Designing a minibinder against a Spiroplasma phosphatase domain

How can a small protein grip a surface where oily and aromatic side chains lie among polar and charged ones? It must cover the former while compensating the latter for any water it displaces. Our target, a tyrosine-specific protein phosphatase domain-containing protein from Spiroplasma, poses this problem to an 84-residue minibinder. All structures and binding effects here are computed predictions, not experimental measurements.

Target sequence: MPRKLVIDNLAVGNQFLIPVDIENKVIISDVYFNLLCYDRTAIARKKGYLLWEHKIILKLFDYYNIDNISKITIIAGLKFLNEKVKTETTYLACYDGISQSSALAFIYLVANKVIPLLPFEEAIVYFLTNYYSLMKLNQGIYDFLKQHYPYTTLNELAQAKWKDFHG

Starting binder: PPKLSDEEIRRAAGAVLRAASDLDKYGDGDPDAYRDVTYLGHTFRVYSNKGVVRVESMQPDSPLGLEALRRVRAVVKSNLDLLR

A model of the two together, with the target as the first chain:
Amino acid sequence: MPRKLVIDNLAVGNQFLIPVDIENKVIISDVYFNLLCYDRTAIARKKGYLLWEHKIILKLFDYYNIDNISKITIIAGLKFLNEKVKTETTYLACYDGISQSSALAFIYLVANKVIPLLPFEEAIVYFLTNYYSLMKLNQGIYDFLKQHYPYTTLNELAQAKWKDFHG
Amino acid sequence: PPKLSDEEIRRAAGAVLRAASDLDKYGDGDPDAYRDVTYLGHTFRVYSNKGVVRVESMQPDSPLGLEALRRVRAVVKSNLDLLR
């Protein structure tokens, strides 16, 4: 599946067709996390994420149960998107671009008021209709999105400086 | 082994990358440790140590096996290079 623009500066896709023409990358992948965790050029190497100036690798597992979803890892992803998407194009990917990455895109758009404040179910429909029709959520991801909606607390935590941010 | 489509090559590369990830996560740093990945009649031997991934074909006498290996290697290398 080729990448798809969600908004002008945010594209969503899979982790196997990484575009050469988009510098900033948010990659949700336990695979790439494990392969890159020894890279000494990383600015930060934390339990849930690996950070560089122009990319972040997010280690997200076990979307089938909300209890296994790392809130700190998701906040790190949101923080990186907040820093980049307003002025630079960013590629946001997971394995196939359908679930984890689209969920993070939804969080970003709601938290930044690109999607108007609606009841949660209507906000999901609004996202599918206007931004990214391919999103499919398993129960764990769905429950996480509902529990933290409209993501004001997550976005507030995302405002900390990377130096003070504990993954 | 059959000729693989571009999509099948990407799927094979994904399986190779997962095997490499498992080697880095669960391995003890043995550079000779490997995992075999079988996909649609092709078997690839995968080595990985601290993110340095190496892939070999277990069908080295097959022209289609070697073609698949070359294409899988290219996808693996491209993705890792773009993320380094």

Each step makes substitutions in the best design so far and is judged against it.

Step 1. Q: Binder Asn79 touches target Phe16 and Ile18 and hydrogen-bonds to Tyr32. Binder Leu83 rests on target Ile18, Ile27, Tyr32 and Leu36, with a backbone hydrogen bond to Lys55. After Asn79Phe + Leu83Glu, does binding go down? A: Yes, predicted binding goes down, so the starting design stays. The binder shifts, Phe79 touches only target Tyr32, and Glu83 finds no steady partner. A charge probably suits this oily patch poorly, though either substitution could contribute.

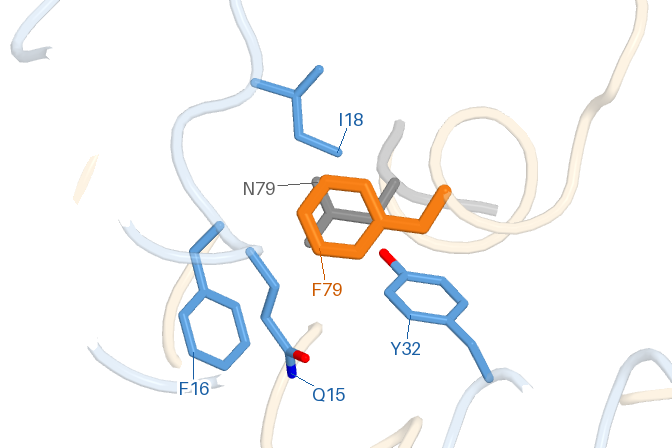
Asn79Phe, with the old side chain gray, the new one orange, and target Gln15, Phe16, Ile18 and Tyr32 blue. Here and below, any dashes link polar atoms that lie close in one sampled model; the text follows the consensus of the predictions, so the two can differ.

Step 2. Q: Binder Arg18 lies against target Val31, and binder Lys50 against target Tyr38. Does Arg18Lys + Lys50Gln make the binder stick better? A: No, predicted binding stays roughly where it was, and neither is kept. Both contacts persist, plausibly because the new side chains offer similar carbon stems.

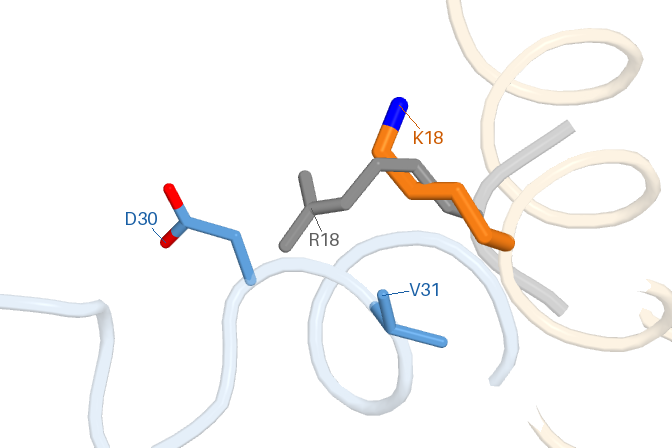
Arg18Lys with target Asp30 and Val31.

Step 3. Q: Binder Asp24 grazes target Asn34, Leu35 and Tyr38, while binder Asn79 meets target Phe16, Ile18 and Tyr32. Would you expect Asp24Glu + Asn79Arg to destabilise the complex? A: No, the modelled complex is stabilised, and both are carried forward. Glu24 settles against target Asn34, while Arg79 retains only target Phe16. Glutamate's extra reach may help, but the two effects cannot be separated.

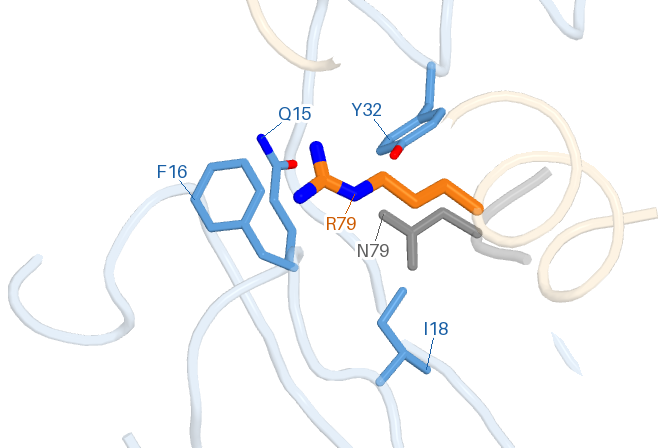
Asn79Arg with target Phe16, Ile18 and Tyr32.

Step 4. Q: Leu82, late in the binder's second helix, leans on target Ile18. Assume Leu82Asn is introduced: is binding predicted to drop? A: No, it is predicted to rise, and we keep it. Asn82 hydrogen-bonds to the target's Ile18 backbone and Lys25. A small amide probably satisfies polar groups that a leucine side chain cannot.

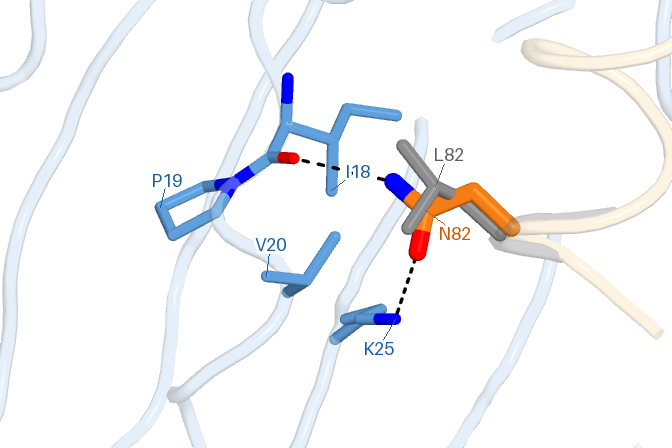
Leu82Asn with target Ile18, Val20 and Lys25.

Step 5. Q: Ala15, in the binder's first helix, has no steady target contact. Does Ala15Leu make the association less stable? A: No, computed stability is about the same, and alanine stays. Leucine does not engage the target either, which probably explains the result.

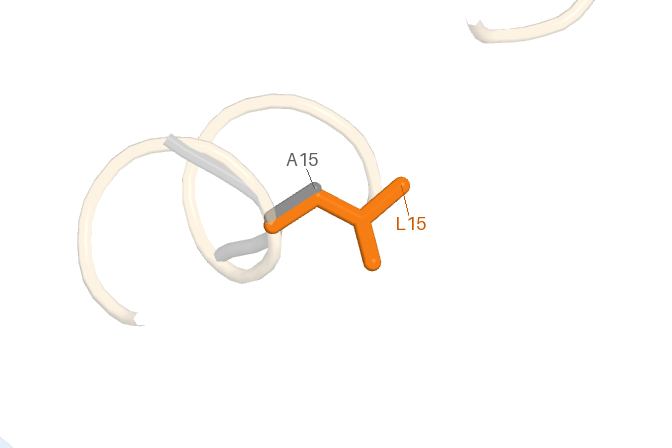
Ala15Leu, with no target residue close enough to draw.

Step 6. Q: Binder Leu17 brushes target Val31, Tyr32 and Leu35, and binder Ala20 just reaches that same leucine. Binder Asn82 bonds to target Ile18 and Lys25, while binder Leu83 occupies the oily patch. After Leu17Trp + Ala20Leu + Asn82Trp + Leu83Tyr, does binding go down? A: Yes, predicted binding falls steeply, and the set is dropped. No reliable bound arrangement emerges. Every replacement is larger, so crowding is plausible, but we cannot locate it.

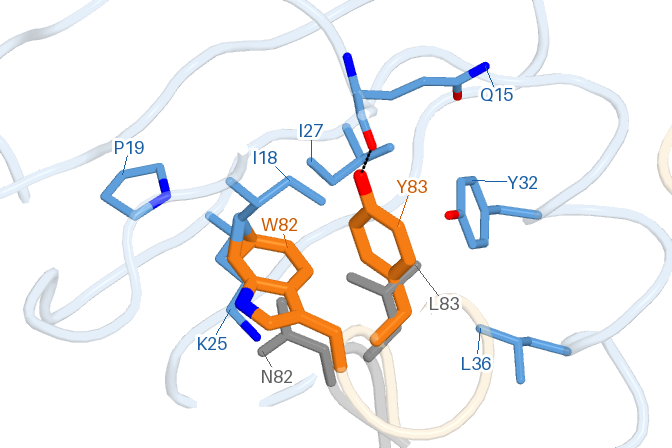
Leu83Tyr + Asn82Trp with target Ile18, Lys25, Tyr32 and Leu36.

Step 7. Q: Binder Lys25 skims target Asn34, and binder Ser78 has no lasting target contact. Does Lys25Glu + Ser78Ala improve the grip? A: No, predicted binding hardly moves, and neither is kept. Glu25 gains a hydrogen bond to target Asn34 and a salt bridge to target Lys59, but approaches the target's negative Asp30. Binder Asn82 also loses hydrogen bonds, so gains and costs may cancel.

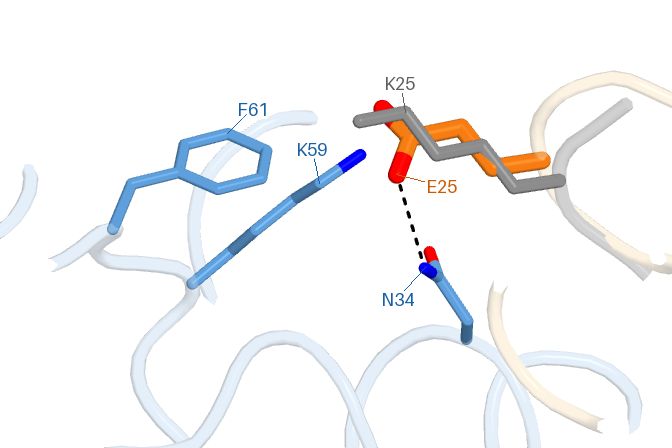
Binder Lys25Glu with target Asn34, Lys59 and Phe61.

Step 8. Q: Leu64, in the binder's second helix, makes no steady contact with the target. Would you expect Leu64Asp to destabilise the complex? A: No, modelled stability stays about the same, and leucine remains. The new charge presumably sits too far from the interface to matter.

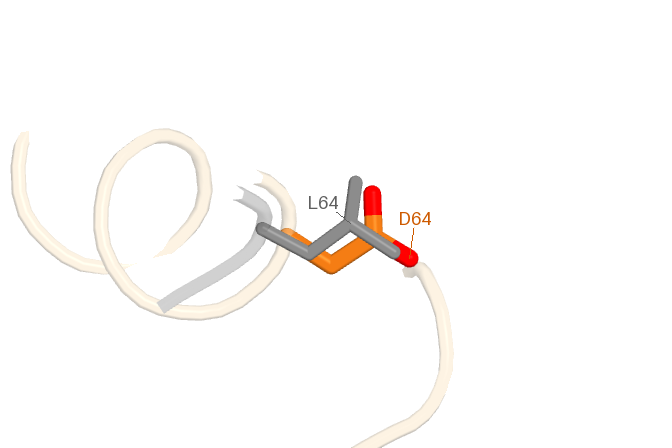
Leu64Asp, with no target residue near enough to show.

Step 9. Q: Binder Ser21 touches target Val31 and hydrogen-bonds to Asn34. Binder Lys50 meets target Tyr38, while binder Asn82 and Leu83 hold their sites around target Ile18. Assume Ser21Arg + Lys50Arg + Asn82Ala + Leu83Glu: is binding predicted to drop? A: Yes, it is predicted to drop sharply, and all are discarded. The binder cannot be placed with confidence. Glutamate at 83 is again suspect, as is removing the hydrogen-bonding side chains at 21 and 82.

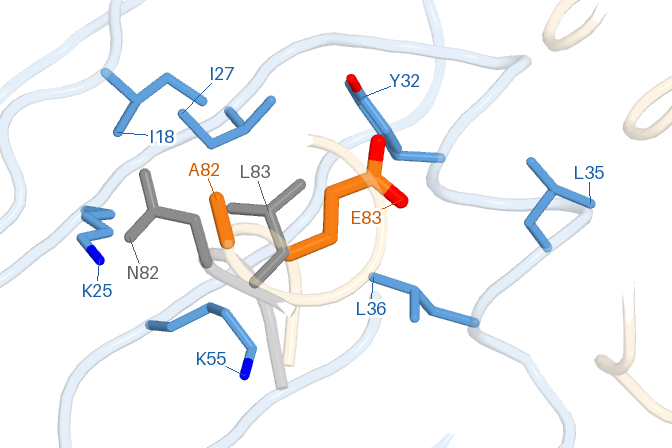
Leu83Glu + Asn82Ala, laid onto the earlier design's pose, with target Ile18, Lys25, Tyr32 and Leu36.

Step 10. Q: Lys50, in a binder loop, touches target Tyr38, and binder Arg79 touches target Phe16. Binder Gln59 and Ser78 lack steady target partners. Does Lys50Phe + Gln59Asn + Ser78Ala + Arg79Pro make the association less stable? A: No, it is predicted to become more stable, and all four are carried forward. Phe50 lies against target Tyr38, and Pro79 against target Tyr32. Binder Arg18 gains a salt bridge to target Asp30, and binder Glu24 moves to hydrogen-bond with target Tyr38, although binder Asn82 releases target Lys25. Better overall seating seems likely, with no single substitution earning the credit.

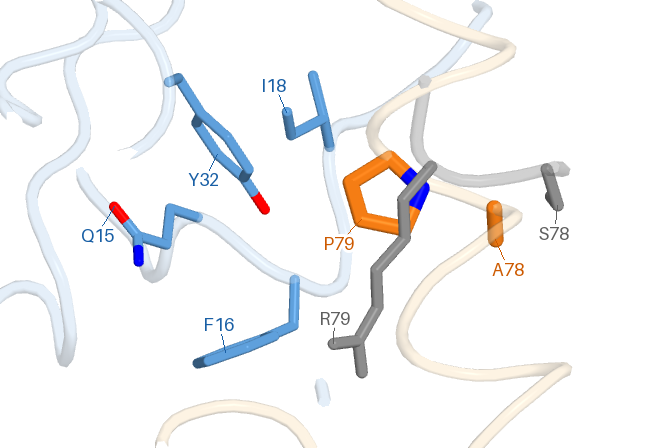
Arg79Pro + Ser78Ala with target Phe16, Ile18 and Tyr32.

Step 11. Q: Binder Leu17 now nestles against target Phe16 and Tyr32, and binder Phe50 against target Tyr38. After Leu17Tyr + Phe50Met, does binding go down? A: Yes, predicted binding goes far down, and neither is kept. Met50 still meets target Tyr38, and Tyr17 adds target Val31 and Leu35. Yet binder Arg18 loses its partners and binder Glu24 its hydrogen bond, perhaps because the larger ring displaces their helix.

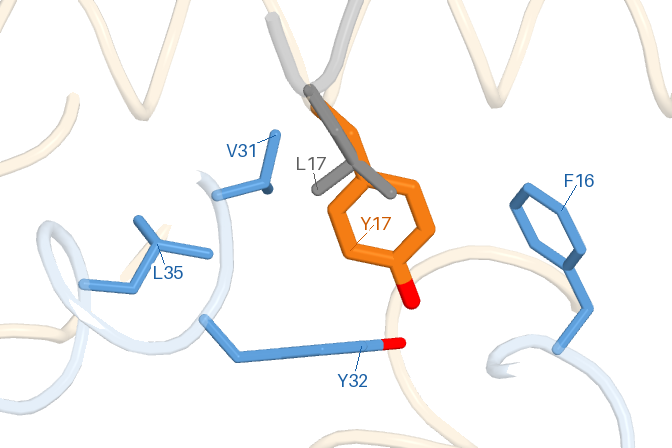
Binder Leu17Tyr with target Phe16, Val31, Tyr32 and Leu35.

Step 12. Q: Binder Leu83 sits among target Ile18, Tyr32 and Leu36, its backbone bonded to target Lys55. Does Leu83His make the binder stick better? A: No, predicted binding is far worse, so leucine stays. No dependable pose remains to inspect, but this time position 83 alone is responsible. A flat, polar ring probably cannot replace leucine's branched hydrocarbon in this patch.

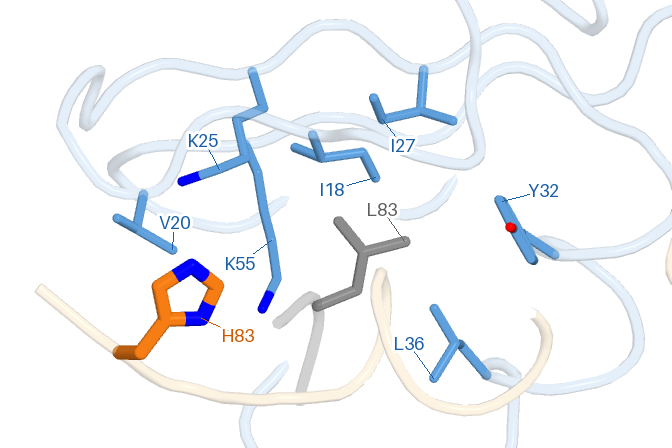
Leu83His, laid onto the earlier design's pose, with target Ile18, Tyr32, Leu36 and Lys55.

Step 13. Q: Return to binder Leu17, against target Phe16 and Tyr32. Would you expect Leu17Tyr alone to destabilise the complex? A: Yes, the modelled complex is greatly destabilised, and leucine remains. Tyrosine again adds target Val31 and Leu35, while binder Arg18 and Glu24 suffer the same losses as in step 11. The damage therefore does not require Phe50Met. Extra local contact apparently comes at the expense of fit along the helix.

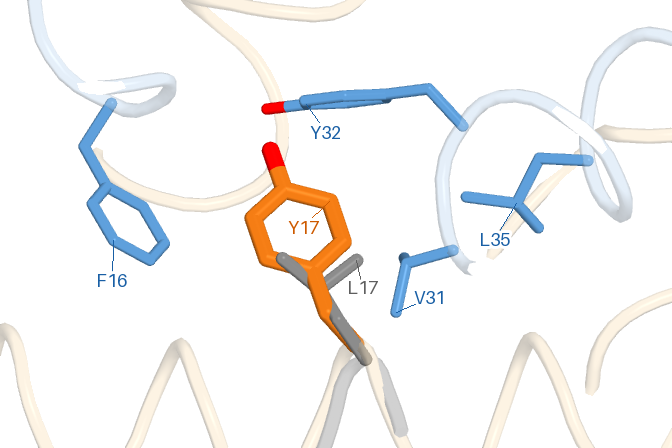
Binder Leu17Tyr among target Phe16, Val31, Tyr32 and Leu35.

Step 14. Q: Binder Arg18 pairs with target Asp30 and lies across target Val31. Assume Arg18Gln is introduced: is binding predicted to drop? A: Yes, it is predicted to drop, and arginine stays. The shorter, neutral glutamine forms no salt bridge and only grazes Val31. Charge and reach probably both count, consistent with lysine being tolerated in step 2.

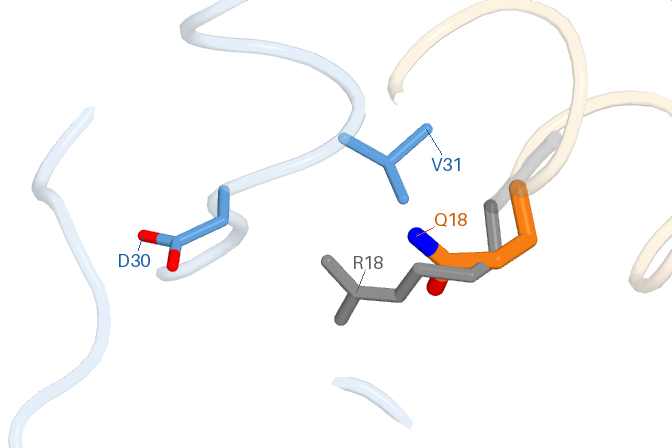
Arg18Gln with target Asp30 and Val31.

Step 15. Q: Binder Glu24 and Phe50 engage target Tyr38, binder Pro79 meets target Tyr32, and binder Arg35 has no steady target contact. Does Glu24Asp + Arg35Ser + Phe50Lys + Pro79Asn make the association less stable? A: Yes, computed stability is much lower, and none is kept. Lys50 and Asn79 recover most of their original contacts, Ser35 makes none, and Asp24 misses target Tyr38. Undoing earlier substitutions together probably causes the loss, in unknown shares.

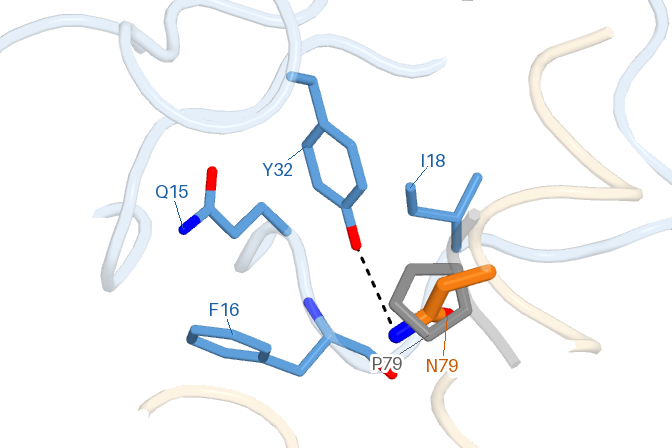
Pro79Asn with target Phe16, Ile18 and Tyr32.

Step 16. Q: Binder Arg10 lightly brushes target Phe16 and Tyr95. Binder Arg18 and Glu24 bond to target Asp30 and Tyr38 respectively, and binder Leu83 fills the oily patch. After Arg10Phe + Arg18Ile + Glu24Tyr + Leu83Met, does binding go down? A: Yes, predicted binding goes down heavily, and the set is discarded. No trustworthy pose results. Losing the charged side chains may be enough, so methionine at 83 cannot be judged separately.

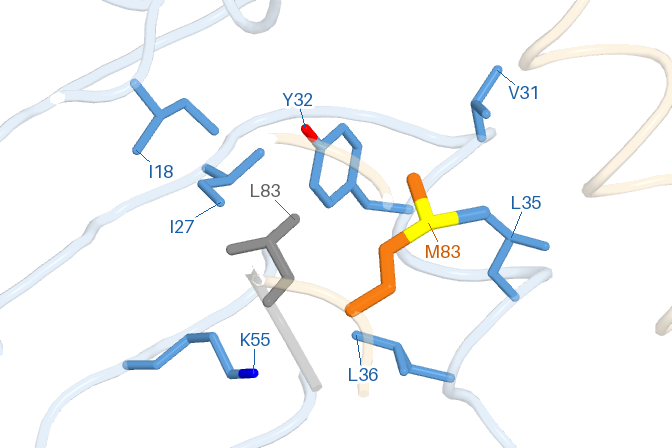
Leu83Met with target Ile18, Ile27, Tyr32 and Leu36.

Step 17. Q: Arg10, early in the binder's first helix, only skims target Phe16 and Tyr95. Does Arg10Gly make the binder stick better? A: No, predicted binding is much worse, and arginine remains. Gly10 has no steady target contact, binder Leu17 loses target Tyr32, and binder Arg18 loses target Asp30 and Val31. The faint contacts of Arg10 do not explain so large an effect; flexible glycine may loosen the helix.

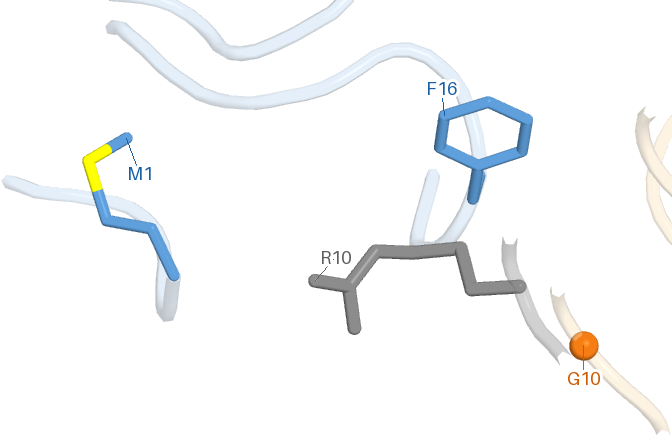
Arg10Gly with target Met1 and Phe16.

Step 18. Q: Val53, on a binder strand, touches target Leu35, and binder Leu80 touches target Tyr32 and Leu35. Binder Asn82 bonds to the target's Ile18 backbone, and binder Arg84 rests on target Leu36. Would you expect Val53Ile + Leu80Trp + Asn82Glu + Arg84Thr to destabilise the complex? A: Yes, the modelled complex is strongly destabilised, and none is kept. Ile53 retains its partner, but Trp80 trades target Tyr32 for Leu36, Glu82 lacks the backbone bond, and Thr84 makes only faint contact. Binder Glu24 also leaves target Tyr38, suggesting a broad disturbance that we cannot assign to one substitution.

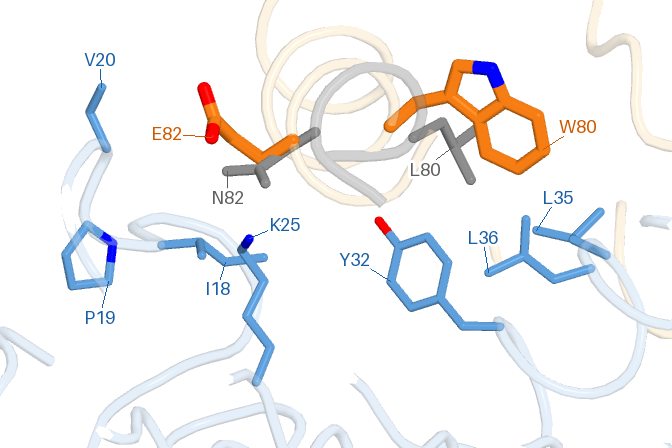
Asn82Glu + Leu80Trp with target Ile18, Tyr32, Leu35 and Leu36.

The best design overall comes from step 10 and is predicted to bind far better than the start. It carries Asp24Glu + Lys50Phe + Gln59Asn + Ser78Ala + Asn79Pro + Leu82Asn.

Final binder: PPKLSDEEIRRAAGAVLRAASDLEKYGDGDPDAYRDVTYLGHTFRVYSNFGVVRVESMNPDSPLGLEALRRVRAVVKAPLDNLR

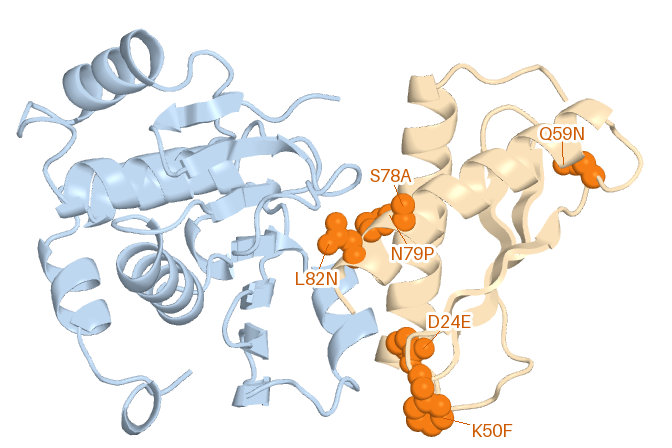
The final complex, with the target pale blue, the binder pale orange, and side chains that differ from the start as orange spheres.

So what does this target want? The predictions favor moderately sized hydrocarbon side chains over its Phe16, Ile18, Tyr32, Leu35 and Leu36. Binder Leu17 and Leu83 have the clearest support, with Val53, Pro79 and Leu80 completing the cover.

Around that core, they favor a small amide at binder position 82 for the target's Ile18 backbone, and a long positive side chain at binder position 18 for target Asp30. Binder Ser21 serves target Asn34, and binder Glu24 and Phe50 serve target Tyr38, though these positions change only in combinations.

The predictions argue against tyrosine at binder position 17, glycine at 10, glutamine at 18, and histidine or, probably, glutamate at 83. They show little gain from substitutions away from the target, and favor side chains that fit without costing their neighbours a hold.